# Substitutions in a nanobody designed against an Archangium protein

The target was a chitin-binding type-2 domain-containing protein from Archangium. All structures and binding effects here were computed, and only experiments could confirm them.

Target sequence: MPSALSRLLCAGVLVSLGGPGCVRSDDCDYRYRCVGGSQYEWCNVGSDFEIHRTLLECKAPNSACIQEDEDSVQCVLAPATVCDASFVDRCEGTWRVYCNERLGWVQAVDCVTLGRTGCLVDAALGKAVCD

Starting nanobody: QVKLQESGGGLVQPGGSLRLSCASSVPVFTLAFMGWYRQAPGKQRELVAGISGDGKTYYADSVKGRFTISRDDAKNTVFLQMNSLTTEDTAVYYCNADDITPTGARHYWGQGTQVTVSS

Residues are numbered sequentially along each chain, without an antibody numbering scheme.

The starting design relied mostly on its CDR3 loop. Its D98 and I100 lay against the target's Y32 and W42, and its T103 and A105 formed backbone hydrogen bonds with the target's C75 and V73. Its R106 made a salt bridge with target E68, and its H107 touched target R31. Nearby, nanobody L47, Y58 and A60 covered the target's V45, G46, S47 and F49. Each design was compared with the best so far, called the reference. All substitutions were in the nanobody.

Design 1. Predicted affinity following D98T and P102I turned out much lower. D98 had hydrogen-bonded to target Y32 and rested against W42, whereas P102 only grazed target N62 and C75. Threonine is shorter than aspartate and uncharged, so it may have failed to replace it. However, the variant could not be placed reliably, and neither substitution was tested alone.

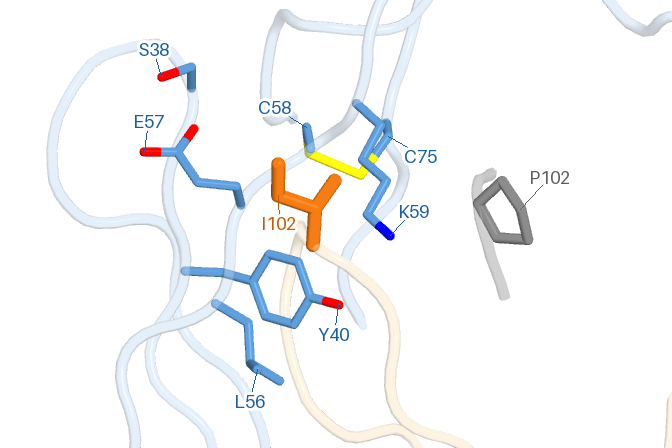
P102I, laid onto the earlier pose near target Y40, K59 and C75, with the old side chain gray, the new one orange and target residues blue. Here and below, any dashes link polar atoms that lie close in one sampled model; the text follows the consensus of the predictions, so the two can differ.

Design 2. D98R with T103S produced far weaker predicted binding, and the placement was again uncertain. Serine could in principle have kept T103's backbone bond to target C75. Arginine put a long, positive side chain where a short acid had met target Y32, making it the likelier, though unproven, cause.

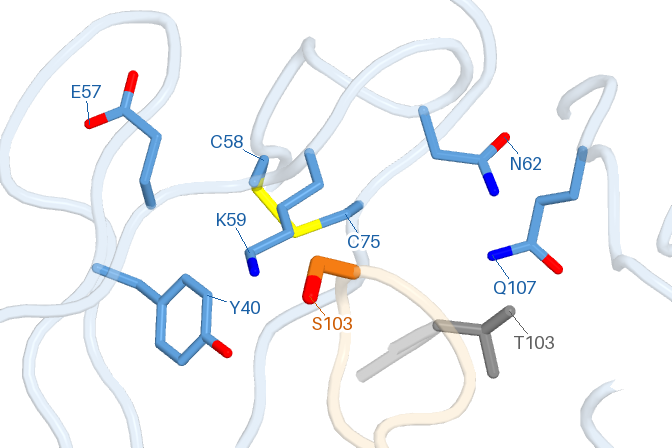
T103S, with target N62, C75 and Q107.

Design 3. After A105I and H107E, modelled binding was sharply reduced. A105 had fitted against target Y32 and Y40 while its backbone bonded to V73, and a branched isoleucine may have crowded that spot. Glutamate might have been expected to suit target R31, which H107 had touched, but there was no dependable structure to show such a pairing.

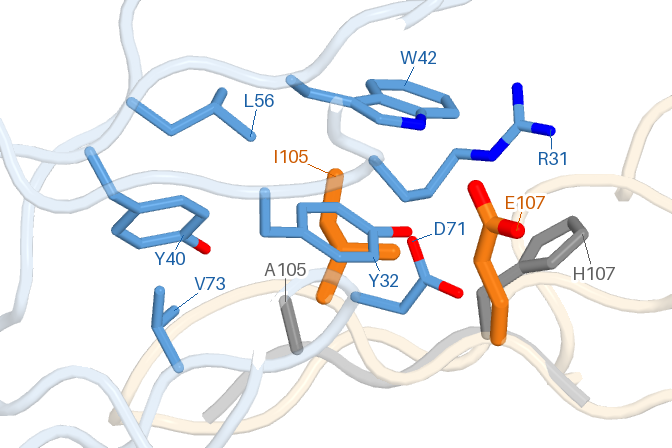
A105I and H107E, laid onto the earlier pose beside target R31, Y32, Y40 and V73.

Design 4. The calculation for D98T with P102Q suggested much poorer binding, with no trustworthy arrangement of the complex. A polar residue at 102 fared like the hydrophobic one in design 1. The common features were the loss of proline and the loss of the aspartate that bonded to target Y32.

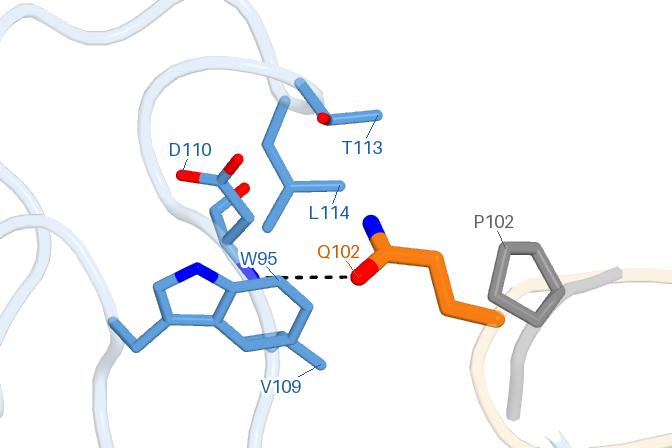
P102Q, with target W95, V109 and L114.

Design 5. I100P was predicted to lower affinity. I100 had laid its hydrocarbon side chain against the target's Y32 and W42 rings. Proline reaches less far and constrains the backbone, so it may have spoiled that fit, although the new contacts could not be established.

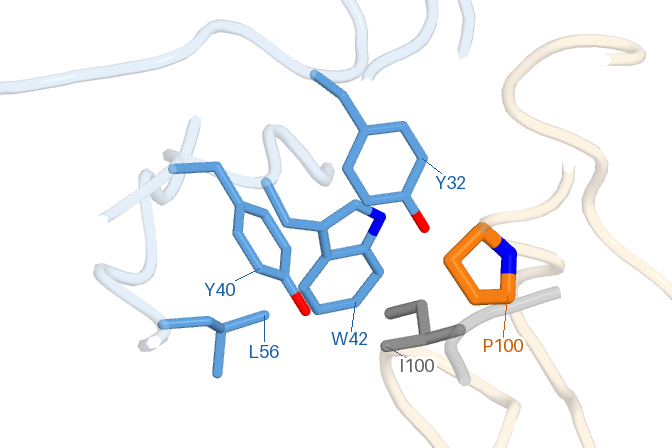
I100P, with target Y32, Y40, W42 and L56.

Design 6. T103P with H107S was judged likely to bind far more loosely, and its position on the target was unresolved. Proline lacks an amide hydrogen and could have disturbed the backbone pairing with target C75. Serine offered less surface to target R31 than histidine had. The starting design remained the reference.

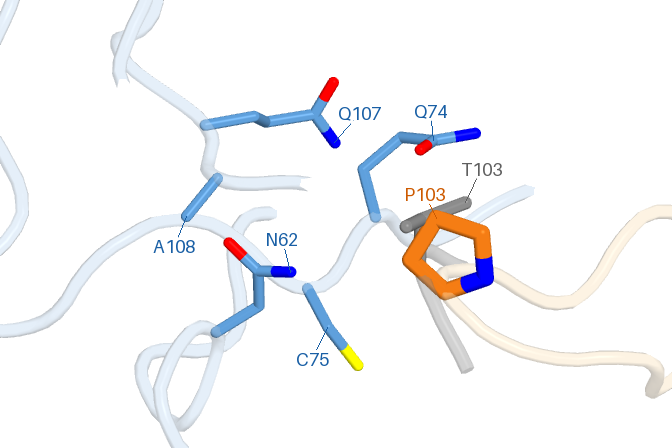
T103P, with target N62, Q74, C75 and Q107.

Design 7. Predicted affinity following T103W came out higher. Tryptophan kept the backbone bond to target C75 and added contact with target V109 and L114, hydrophobic side chains well suited to its broad ring. The nanobody also shifted, and its D98 gained a hydrogen bond to target W42, so the benefit may not have been purely local. This became the reference.

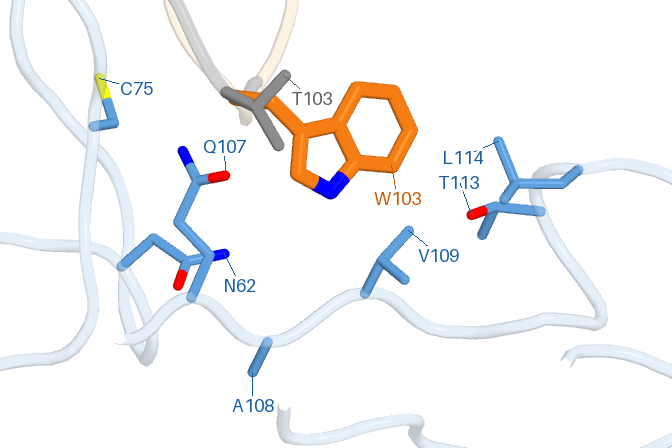
T103W, with target C75, Q107, V109 and L114.

Design 8. D98L produced much weaker predicted binding. In the reference, D98 formed a salt bridge with target R31 and hydrogen bonds with Y32 and W42. Leucine is similar in shape, but its side chain can make none of these bonds. Although no reliable complex emerged, this single substitution pointed to the importance of the carboxylate.

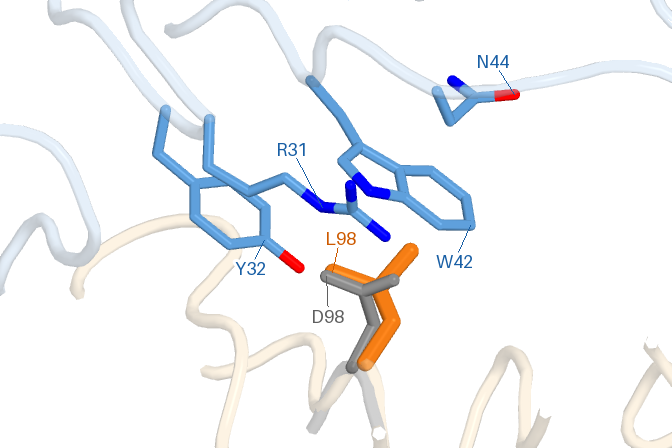
D98L, laid onto the earlier pose among target R31, Y32 and W42.

Design 9. With R106Y and H107K, modelled binding fell steeply. R106 had paired with target E68 and touched S72, while H107 lay against target R31 and D71 and shared a backbone bond with D71. Tyrosine removed the charge at 106, and lysine added one near target R31. With the placement in doubt, neither could be singled out.

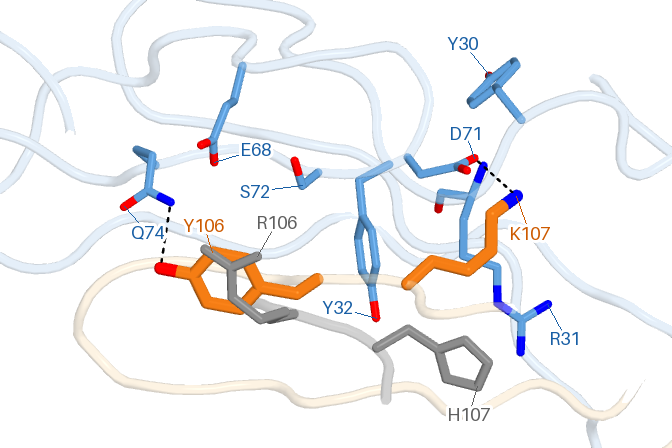
R106Y and H107K, with target R31, E68, D71 and S72.

Design 10. The model of R106K with H107F suggested better binding. Lysine still touched target S72 but lost the salt bridge to E68. Phenylalanine kept histidine's contacts with target R31 and D71, including the backbone bond. These contacts did not explain the gain, though they implied that the E68 bridge was dispensable. Both substitutions were carried forward.

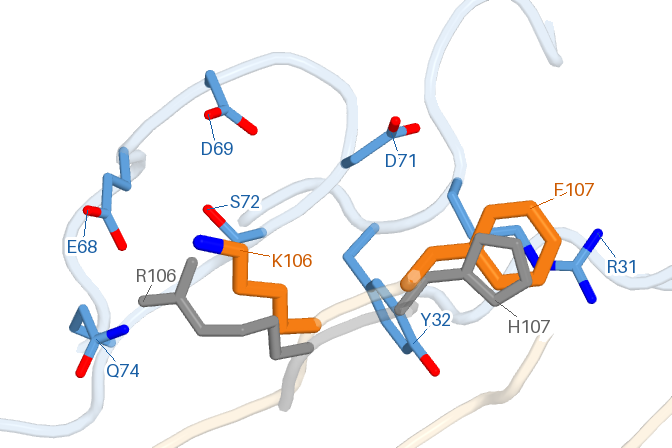
H107F and R106K, with target R31, E68, D71 and S72.

Design 11. F33T with F107Y was predicted to leave affinity about the same. In CDR1, threonine touched target W42 as phenylalanine had, and tyrosine at 107 preserved the contacts with target R31 and D71. The nanobody's Y37 lost a hydrogen bond to target R31. The pair was tolerated but was not kept.

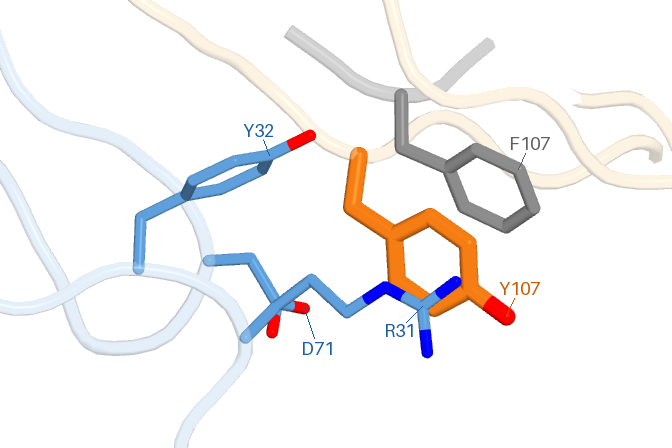
F107Y, with target R31, Y32 and D71.

Design 12. I100L looked likely to bind far more loosely than the reference, and no convincing complex was found. I100 had nestled among target Y32, W42 and L56. Leucine has the same atoms but branches farther from the backbone. Together with I100P, this suggested that the site needed isoleucine's particular shape as well as its hydrophobicity.

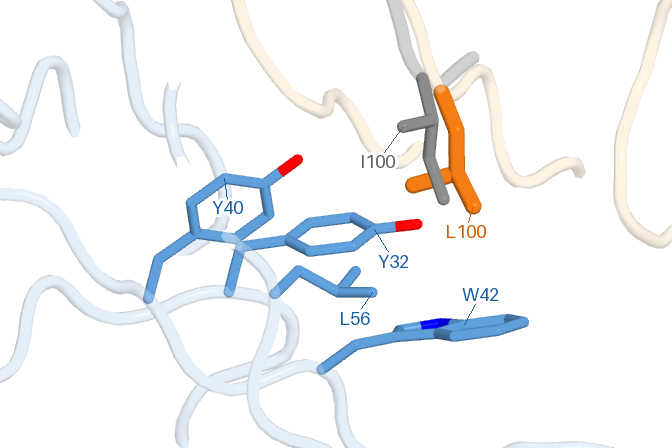
I100L, with target Y32, Y40, W42 and L56.

Design 13. Predicted affinity following P102D and F107R turned out higher. Where proline had made only glancing contact, aspartate formed a salt bridge with target K59. Arginine kept the backbone bond to target D71 and added a salt bridge with it, at the price of lying near the like-charged R31. Nanobody Y37 again lost its bond to that target residue. The new charge pairs plausibly outweighed these costs, though their shares could not be separated. This became the reference.

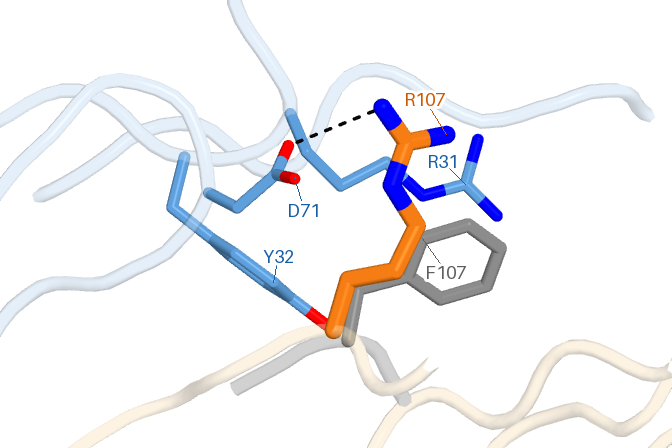
F107R, with target R31, Y32 and D71.

Design 14. W103M with K106Y gave weaker predicted binding. Methionine kept the backbone bond to target C75 and the contact with Q107, but no longer reached V109. Tyrosine stayed against target S72 and gained a hydrogen bond to Q74, while nanobody D98 lost close packing with target Y32. Losing tryptophan's coverage may have mattered, but the tyrosine could also have contributed.

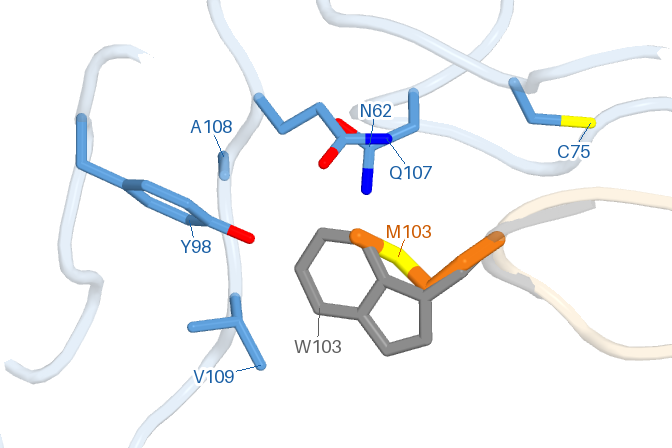
W103M, with target C75, Q107 and V109.

Design 15. After D98E and D102S, modelled binding was greatly reduced. Glutamate retained the salt bridge to target R31 and the hydrogen bond to Y32, but lost the hydrogen bond to W42 and the packing against Y32. Serine touched target K59 without pairing charges, and nanobody A32 lost contact with target W42. Both the longer acid at 98 and the missing charge at 102 were plausible causes.

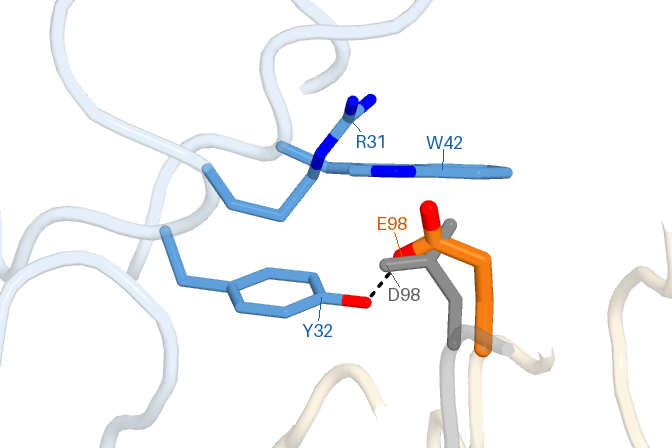
D98E, with target R31, Y32 and W42.

Design 13 was the best overall, carrying P102D, T103W, R106K and H107R relative to the start. It was predicted to bind far better than the starting nanobody, and its interface was modelled with confidence.

Final nanobody: QVKLQESGGGLVQPGGSLRLSCASSVPVFTLAFMGWYRQAPGKQRELVAGISGDGKTYYADSVKGRFTISRDDAKNTVFLQMNSLTTEDTAVYYCNADDITDWGAKRYWGQGTQVTVSS

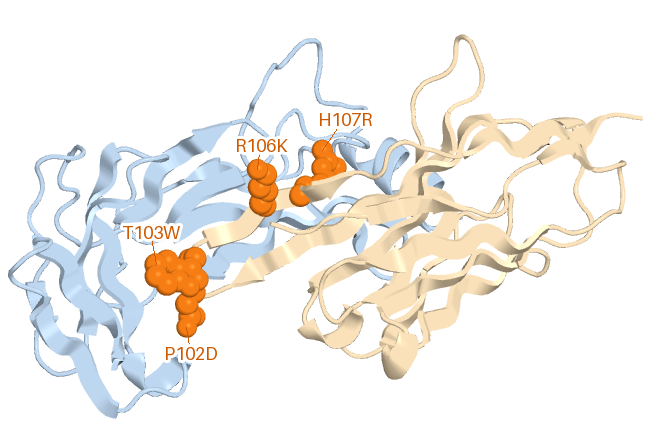
The final complex, with the target pale blue, the nanobody pale orange and side chains that differ from the start as orange spheres.

For this target, the predictions favor a CDR3 anchored by two residues: aspartate at 98, bonding to target R31, Y32 and W42, and isoleucine at 100, fitted among target Y32, W42 and L56. Every design that replaced either fared worse. They also favor backbone pairing from binder positions 103, 105 and 107 to target C75, V73 and D71, with a large aromatic at 103 reaching target V109 and probably a small residue at 105.

Around this core, the models favor an acid at 102 facing target K59 and arginine at 107 facing target D71, although these were introduced only together. Lysine served at 106 without a salt bridge. Binder L47, Y58 and A60, which covered the target's V45 to F49 stretch, were never varied. The predictions argue most clearly against a hydrophobic residue at 98 and against leucine or proline at 100. More tentatively, from paired substitutions, they discourage a longer acid at 98, proline at 103, bulk at 105 and tyrosine at 106.